Q: The binder covers a surface made of the target's N-terminal residues, a nearby loop and a lysine-bearing stretch of helix and loop. The target is a UBC core domain-containing protein from a Heimdallarchaeota archaeon, and the binder is a 63-residue minibinder.

Target: MSLRGNLVDRELEKLKKIFPDLQRKDFLQLKNKNKCVQLSFITTGKYACGHFDILIEFPYNYPVGSPKVWVQKPKILKNTPHVYGWDEDGHASICYLRPKKDWRLNFSSYETALLVEIWLRTYCRWTKTNVWDWPEAGVIDHIF

Starting binder: QKLSVDNYILEVSKLDNSLESLEKLRDFLKEMKKEGKVDSKDAQYDIDSLEEWIKEKKEEEKQ

The predicted pose of the binder on its target:
Amino acid sequence: MSLRGNLVDRELEKLKKIFPDLQRKDFLQLKNKNKCVQLSFITTGKYACGHFDILIEFPYNYPVGSPKVWVQKPKILKNTPHVYGWDEDGHASICYLRPKKDWRLNFSSYETALLVEIWLRTYCRWTKTNVWDWPEAGVIDHIF
Amino acid sequence: QKLSVDNYILEVSKLDNSLESLEKLRDFLKEMKKEGKVDSKDAQYDIDSLEEWIKEKKEEEKQ
């Protein structure tokens, strides 16, 4: 009996609020068997710095475990704050929240996408100003 | 609140992050594992993660 049999349907419903054209077929399975979804973000505002290809990976213990987020394109600068590391393809695993402090059991990929958007805006500002203006735990309370 | 294996993700999403809710979820999974209602390895991944989270929350409450 699968604990996570409804994952794709639940997450699709949540993400359609931001990505209305997203479909069930856009969810894939990684080699490690984890479900994932690829999303396109476009930064806006004063410090906008382009288009980002993002992969959200749902861990095997989702929703107890929070999603992992990879920036597939562009390649994130080596000295970027709030990056766990890079894989062999240069995809960056970003620190968009603190798993044991910020994640909530009632969160979904919708909340993840909102936090990723803030991380990307922070990154873009940082690349142009050298200021990393990441909202601490307050951004979680402010949004949710 | 009534947790369910058939709608696990949905029912879990109704919980807050209180120590009580984390312990309730952990105990539910232990019972379902004991009763053979879930795959033992699938449930154990979540149980292990919850035990770690519960430990962290208890340490935070001491400070």
């Amino acid at each position: 009996m699968s604990l996570r049999g409804n994952l794709v349907d639940r997450e699709l419903e949540k993400l359609k609020k931001i990505f209305p054209d997203l479909q069930r077929k856009d969810f894939l399975q990684l080699k490690n068997k984890n479900k994932c979804v690829q999303l396109s973000f476009i930064t806006t505002g004063k410090y906008a710095c382009g288009h980002f290809d993002i992969l959200i990976e749902f861990p095997y213990n989702y929703p107890v475990g929070s999603p992992k987020v990879w920036v597939q394109k562009p390649k994130i600068l080596k000295n970027t704050p709030h990056v766990y590391g890079w894989d062999e393809d240069g995809h960056a695993s970003i620190c968009y929240l603190r798993p044991k402090k910020d994640w909530r059991l009632n969160f979904s990929s919708y909340e993840t996408a909102l936090l990723v958007e803030i991380w990307l805006r922070t990154y873009c500002r940082w690349t142009k100003t050298n200021v990393w203006d990441w909202p601490e735990a307050g951004v979680i309370d402010h949004i949710f | 609140q009534k947790l369910s294996v058939d709608n696990y993700i949905l029912e879990v999403s109704k919980l807050d992050n209180s120590l009580e809710s984390l312990e309730k979820l952990r105990d539910f999974l232990k019972e379902m594992k004991k009763e053979g209602k879930v795959d033992s390895k699938d449930a154990q991944y979540d149980i292990d993660s919850l035990e770690e989270w519960i430990k962290e929350k208890k340490e935070e409450e001491k400070q």

How do they fit together?

A: The binder's three helices and their loops surround target Leu3 and Leu105 with mostly nonpolar side chains. Helix 3 also runs past target Tyr60, Asn61 and Val64 to Lys100 and Lys101. All structures and outcomes here come from computation, not from experimental measurement.

Q: With the starting binder as the working design, what does L22S in helix 2 do?

A: It ranks far worse. Binder Leu22 rests against target Leu105, which serine hardly reaches. Binder Asn17 also loses its hydrogen bonds to the backbone of target Trp103 and Leu105, suggesting that the leucine helps seat the neighbouring loop.

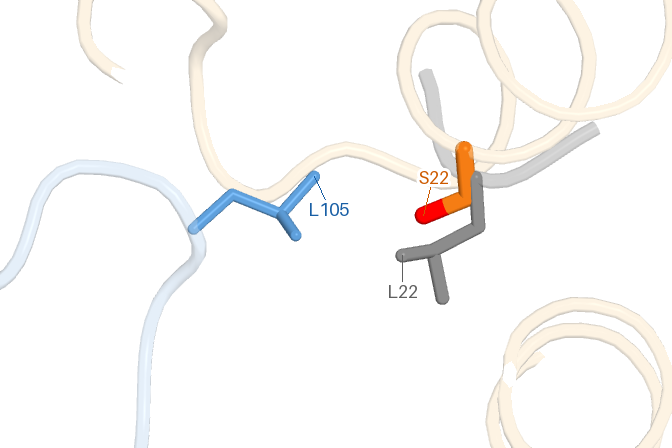
L22S is shown by target Leu105, with the old side chain gray, the new one orange and target residues blue. Dashes in these pictures mark polar contacts in a single prediction; a bond that most other predictions lack is treated as absent in the text.

Q: What about S49G+L50K in helix 3?

A: The variant ranks far worse, with no reliable placement on the target. Binder Ser49 hydrogen-bonds to target Asn61, and binder Leu50 touches target Val64. Glycine removes the hydroxyl and tends to weaken helices, while lysine brings charge to a nonpolar contact. Either could be responsible.

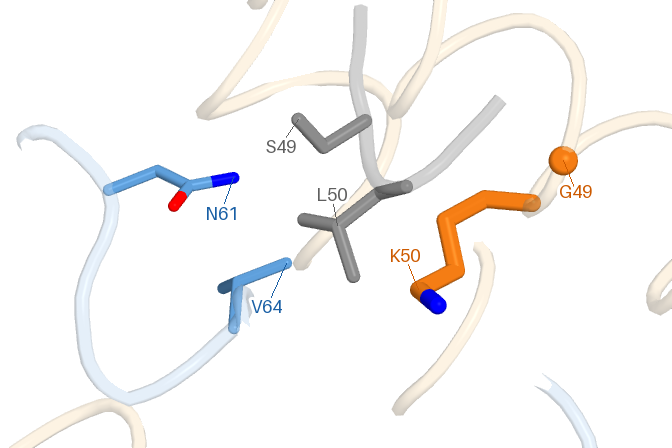
S49G+L50K is shown with target Asn61 and Val64.

Q: And V38L+D39S, in the loop before helix 3?

A: That pair ranks worse. Leucine keeps the valine's contact with target Leu3, but serine gives up the aspartate's faint touch on target Met1, and binder Ile9 loses target Leu7. These small shifts do not reveal which edit is costly.

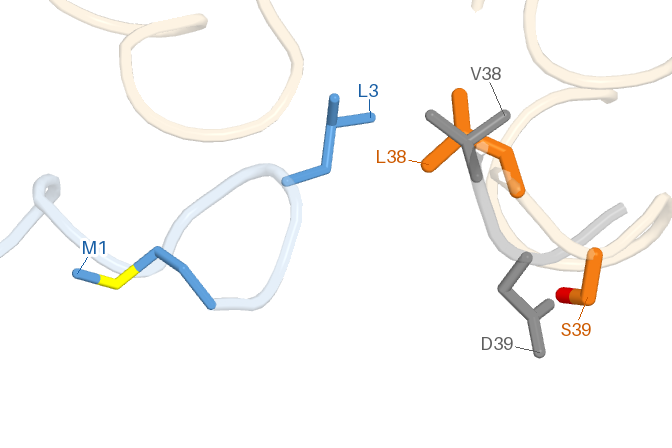
V38L+D39S appears beside target Met1 and Leu3.

Q: How does E60D fare, near the end of helix 3?

A: It ranks about the same, so the working design keeps Glu60. Aspartate is shorter but still forms the salt bridge to target Lys101.

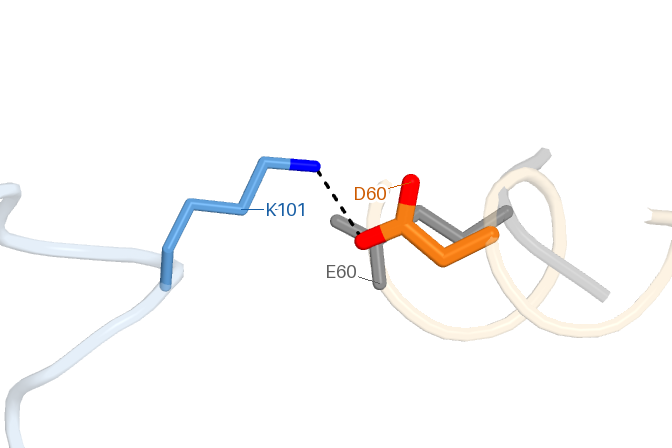
E60D is drawn with target Lys101.

Q: What happens with V12L+L50Y, in helices 1 and 3?

A: The variant ranks worse. Binder Leu12 meets target Pro63 and Leu105 as valine does, and binder Tyr50 extends from target Val64 to Leu105. However, binder Leu22 and Leu25 lose target Leu105, and binder Ile9 loses target Leu7. The larger pair may crowd out existing packing.

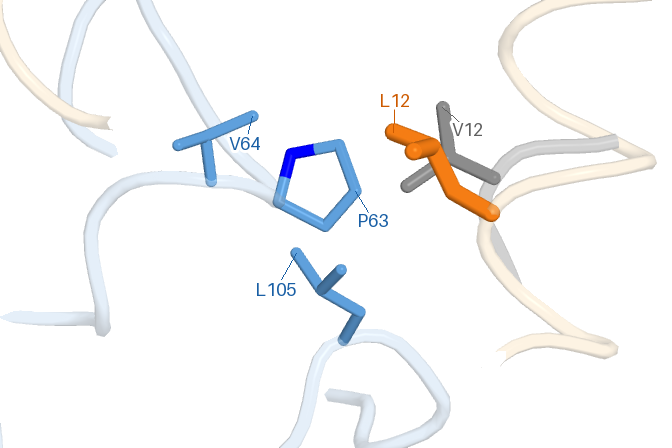
V12L is shown among target Pro63, Val64 and Leu105.

Q: And L15V+L29F, in the first loop and helix 2?

A: It ranks far worse, and its position on the target is uncertain. Binder Leu15 normally lies against target Leu105, and binder Leu29 against target Leu3. Both replacements are nonpolar, so shape is the likelier problem, whether from valine's shorter reach or phenylalanine's bulk.

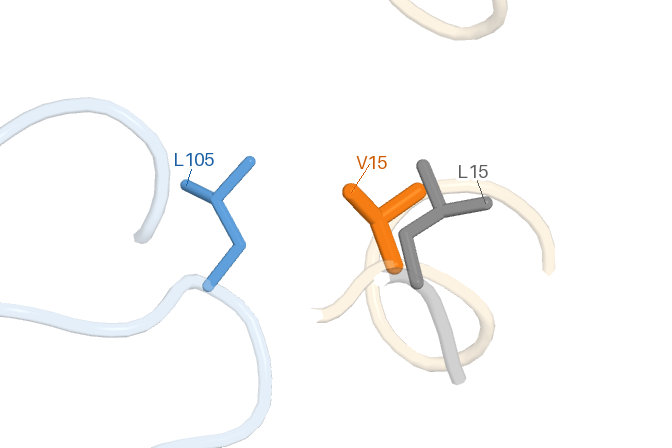
L15V is shown next to target Leu105.

Q: What does reversing a charge with E60R do?

A: The ranking is essentially unchanged, and Glu60 stays. Arginine gives up the salt bridge to target Lys101 and only grazes that residue and target Lys100. This bridge apparently adds little, as is common for charge pairs exposed to water.

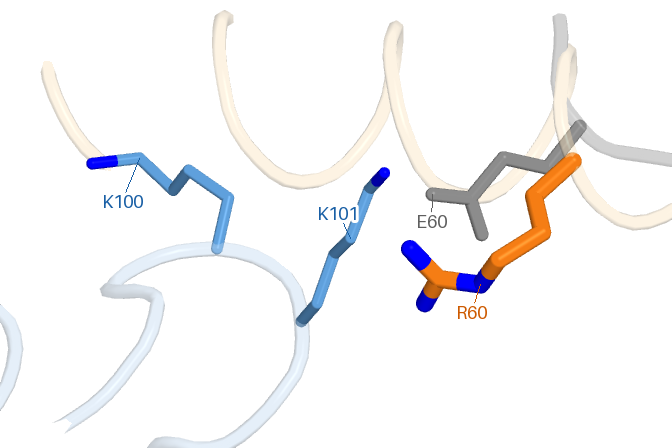
E60R appears with target Lys100 and Lys101.

Q: How about D46Y+E56K, both in helix 3?

A: This one ranks far worse, with no dependable model of the complex. In the working design, binder Asp46 pairs with target Arg4 and touches target Asn61 and Val64, while binder Glu56 pairs with target Lys100. Tyrosine may be too bulky, and the new lysine may repel Lys100, but the effects cannot be separated.

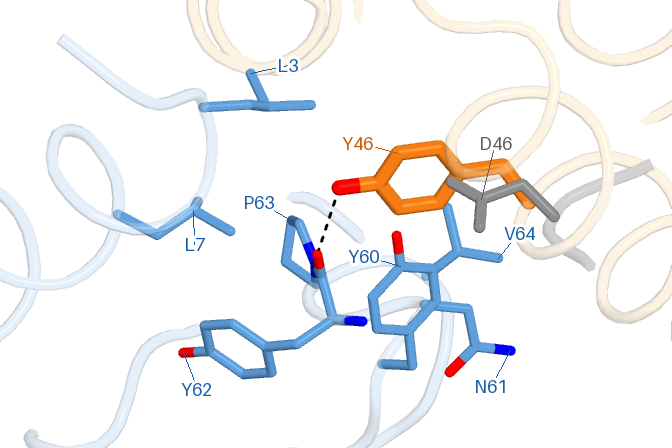
D46Y is shown with target Leu3, Leu7 and Tyr60 through Val64.

Q: What comes of L22E+L50Q?

A: It ranks far worse, and no trustworthy arrangement emerges. The original leucines cover target Leu105 and Val64, respectively. Charged or polar replacements probably suit those greasy surfaces poorly, consistent with L22S, although neither edit is isolated here.

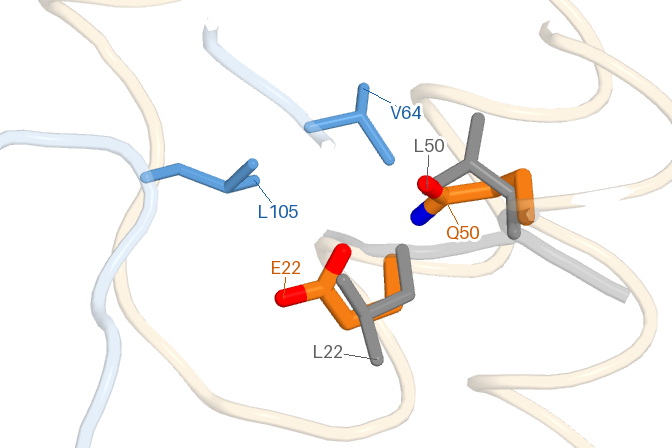
L22E+L50Q is laid onto the earlier design's pose, beside target Val64 and Leu105.

Q: What does Y8L do in helix 1?

A: Leucine ranks far worse. Binder Tyr8 leans on target Leu3, whereas its replacement only brushes target Ser2, and the binder shifts. Binder Asn17 gains a hydrogen bond to the target Lys101 backbone, but binder Val5 loses target Met1, and binder Ile9 loses target Arg4 and Leu7. The ring seems to hold this end in position.

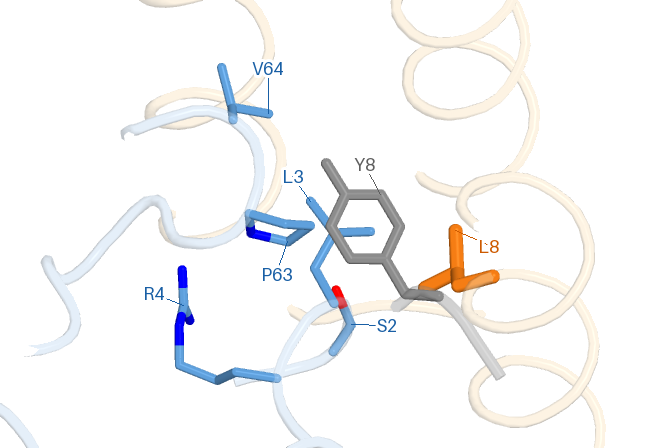
Y8L is drawn with target Ser2, Leu3, Arg4, Pro63 and Val64.

Q: And D46N, in helix 3?

A: It ranks better and becomes the working design. Asparagine keeps the contact with target Asn61, losing the Arg4 salt bridge and the Val64 contact. Meanwhile, binder Tyr8, Ile9 and Leu10 gain contacts with target Pro63, Tyr62 and Arg10, respectively. A neutral group of similar size may be easier to bury here, letting helix 1 settle closer.

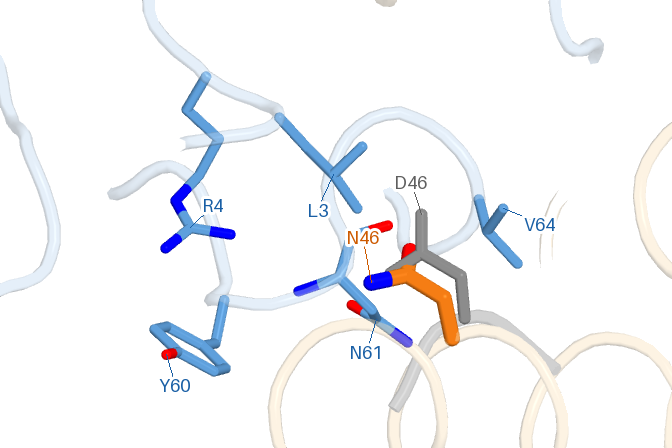
D46N is shown with target Leu3, Arg4, Tyr60, Asn61 and Val64.

Q: How does S49N+E52Y fare in the same helix?

A: It ranks far worse than the D46N design, and the binder cannot be placed with confidence. The edits replace binder Ser49, which hydrogen-bonds to target Asn61, and binder Glu52, which pairs with target Lys100. Both new side chains are larger and might fit poorly, but the cause is unresolved.

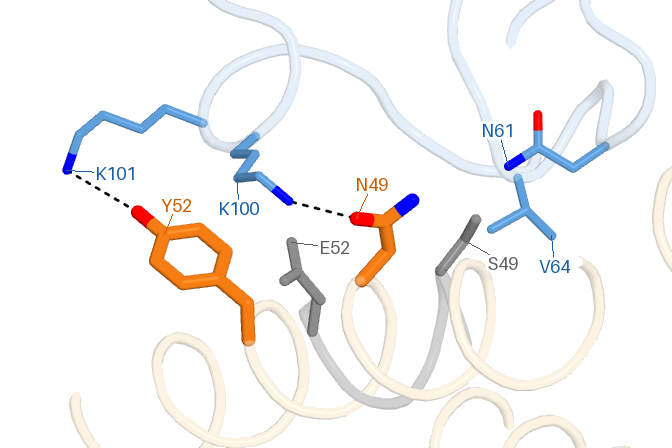
S49N+E52Y appears with target Asn61, Val64, Lys100 and Lys101.

Q: What about D42E, early in helix 3?

A: Glutamate ranks better and joins D46N in the working design. Binder Asp42 already has a salt bridge to target Arg4 and a hydrogen bond to target Tyr60. Glu42 keeps the bridge, bonds to Tyr60 through its own backbone, and adds hydrogen bonds to target Ser2 and the Leu3 backbone. Binder Asp39 also gains a backbone hydrogen bond with target Met1. The extra length probably helps secure the target's N-terminus.

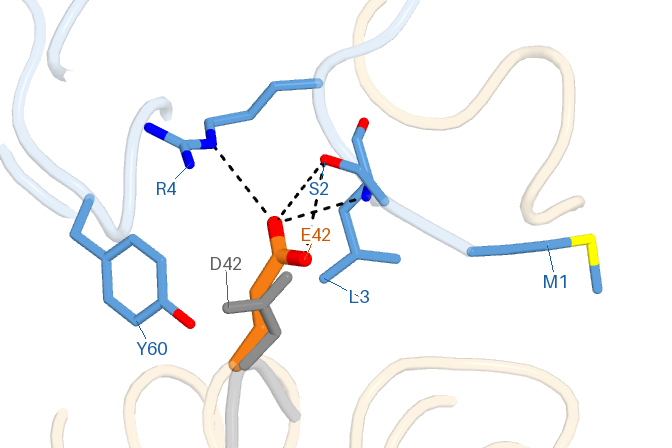
D42E is shown with target Met1 through Arg4 and Tyr60.

Q: And N7A+Y8V in helix 1?

A: The pair ranks far worse, and the binder moves. Binder Asn7 only skims target Asn6, and alanine meets target Leu3 instead. Val8 hardly touches target Leu3 and loses the tyrosine's contact with target Pro63. Binder Ile9 and Val12 also lose contacts. Given Y8L, the missing ring is the likely cause, though N7A may contribute.

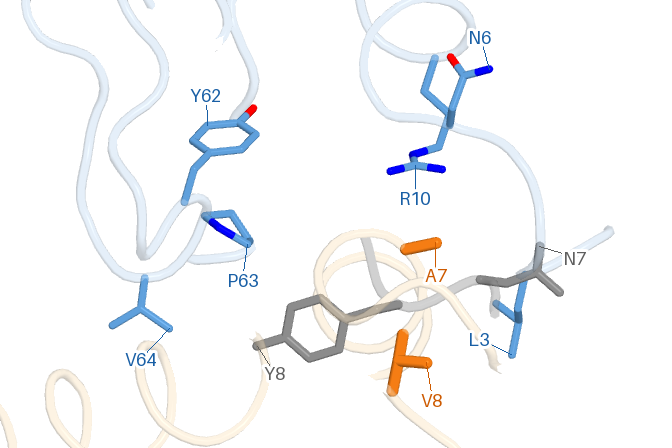
N7A+Y8V is drawn with target Leu3, Asn6, Arg10 and Tyr62 through Val64.

Q: What happens with I9H+K37V, in helix 1 and the second loop?

A: The variant ranks better, and both edits enter the working design. Binder Ile9 touches target Arg4, Leu7, Arg10 and Tyr62. Histidine keeps Arg10 and hydrogen-bonds to it and to the target Leu3 backbone. Position 37 just grazes target Met1 before and after.

Further along, binder Leu15 and Asp16 gain backbone hydrogen bonds to target Asn106 and Leu105, respectively, while a few contacts lapse, including binder Trp53's with target Leu105. Histidine's polar ring is a plausible source of the gain, but no variant separates it from K37V.

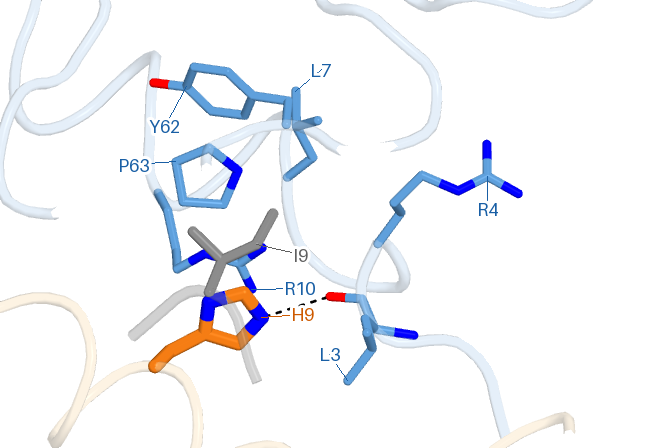
I9H is shown with target Leu3, Arg4, Leu7, Arg10, Tyr62 and Pro63.

Q: What does E56Q do in helix 3?

A: It ranks level with the working design, which keeps Glu56. Glutamine still lies along target Lys100 but loses the salt bridge, and binder Glu52's bridge to that lysine also disappears. Charge pairing here appears dispensable.

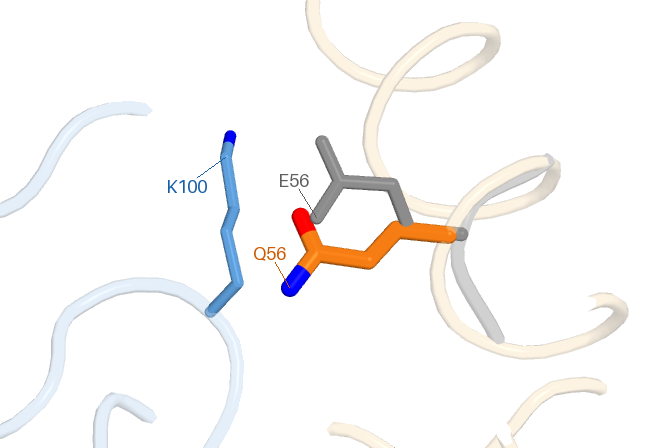
E56Q appears beside target Lys100.

Q: And L15K, in the first loop?

A: The ranking hardly moves, so Leu15 stays. Lysine keeps the contact with target Leu105, presumably through its hydrocarbon stem. The hydrogen bonds to target Asn106 persist because they use the binder's backbone.

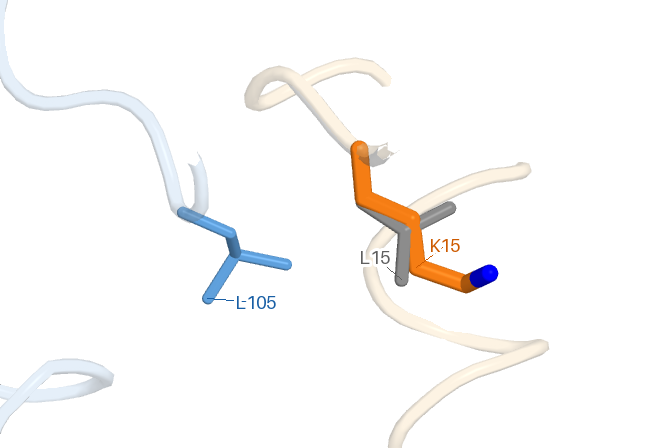
L15K is shown next to target Leu105.

Q: Which design ranks best overall?

A: The one carrying I9H+K37V+D42E+D46N. It ranks far better than the start, and its interface is predicted with confidence.

Final binder: QKLSVDNYHLEVSKLDNSLESLEKLRDFLKEMKKEGVVDSKEAQYNIDSLEEWIKEKKEEEKQ

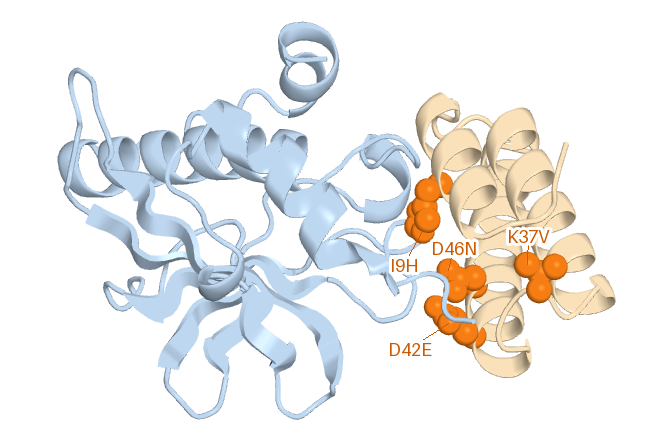
The final complex shows the target in pale blue, the binder in pale orange and the side chains changed from the start as orange spheres.

Q: So what does this target want from a binder?

A: The predictions favor well-fitted nonpolar cover for two target leucines. Leu3 is met by binder Val5, Tyr8, Leu29 and Val38, and Leu105 by binder Val12, Leu15, Leu22 and Leu25. The ring at position 8 and the leucine at 22 have the clearest support, while position 15 also accepts lysine.

Among the binder's polar positions, they favor glutamate at 42 to reach the target's N-terminus, neutral asparagine at 46 and, less certainly, histidine at 9. Binder Ser49, Leu50 and Trp53 are best kept against target Asn61 and Val64, though Ser49 and Leu50 change only in paired edits and Trp53 is untested.

The predictions disfavor smaller side chains at position 8 and polar ones at 22, and the paired edits suggest avoiding extra bulk around the target leucines. Salt bridges to target Lys100 and Lys101 appear to add little to predicted binding.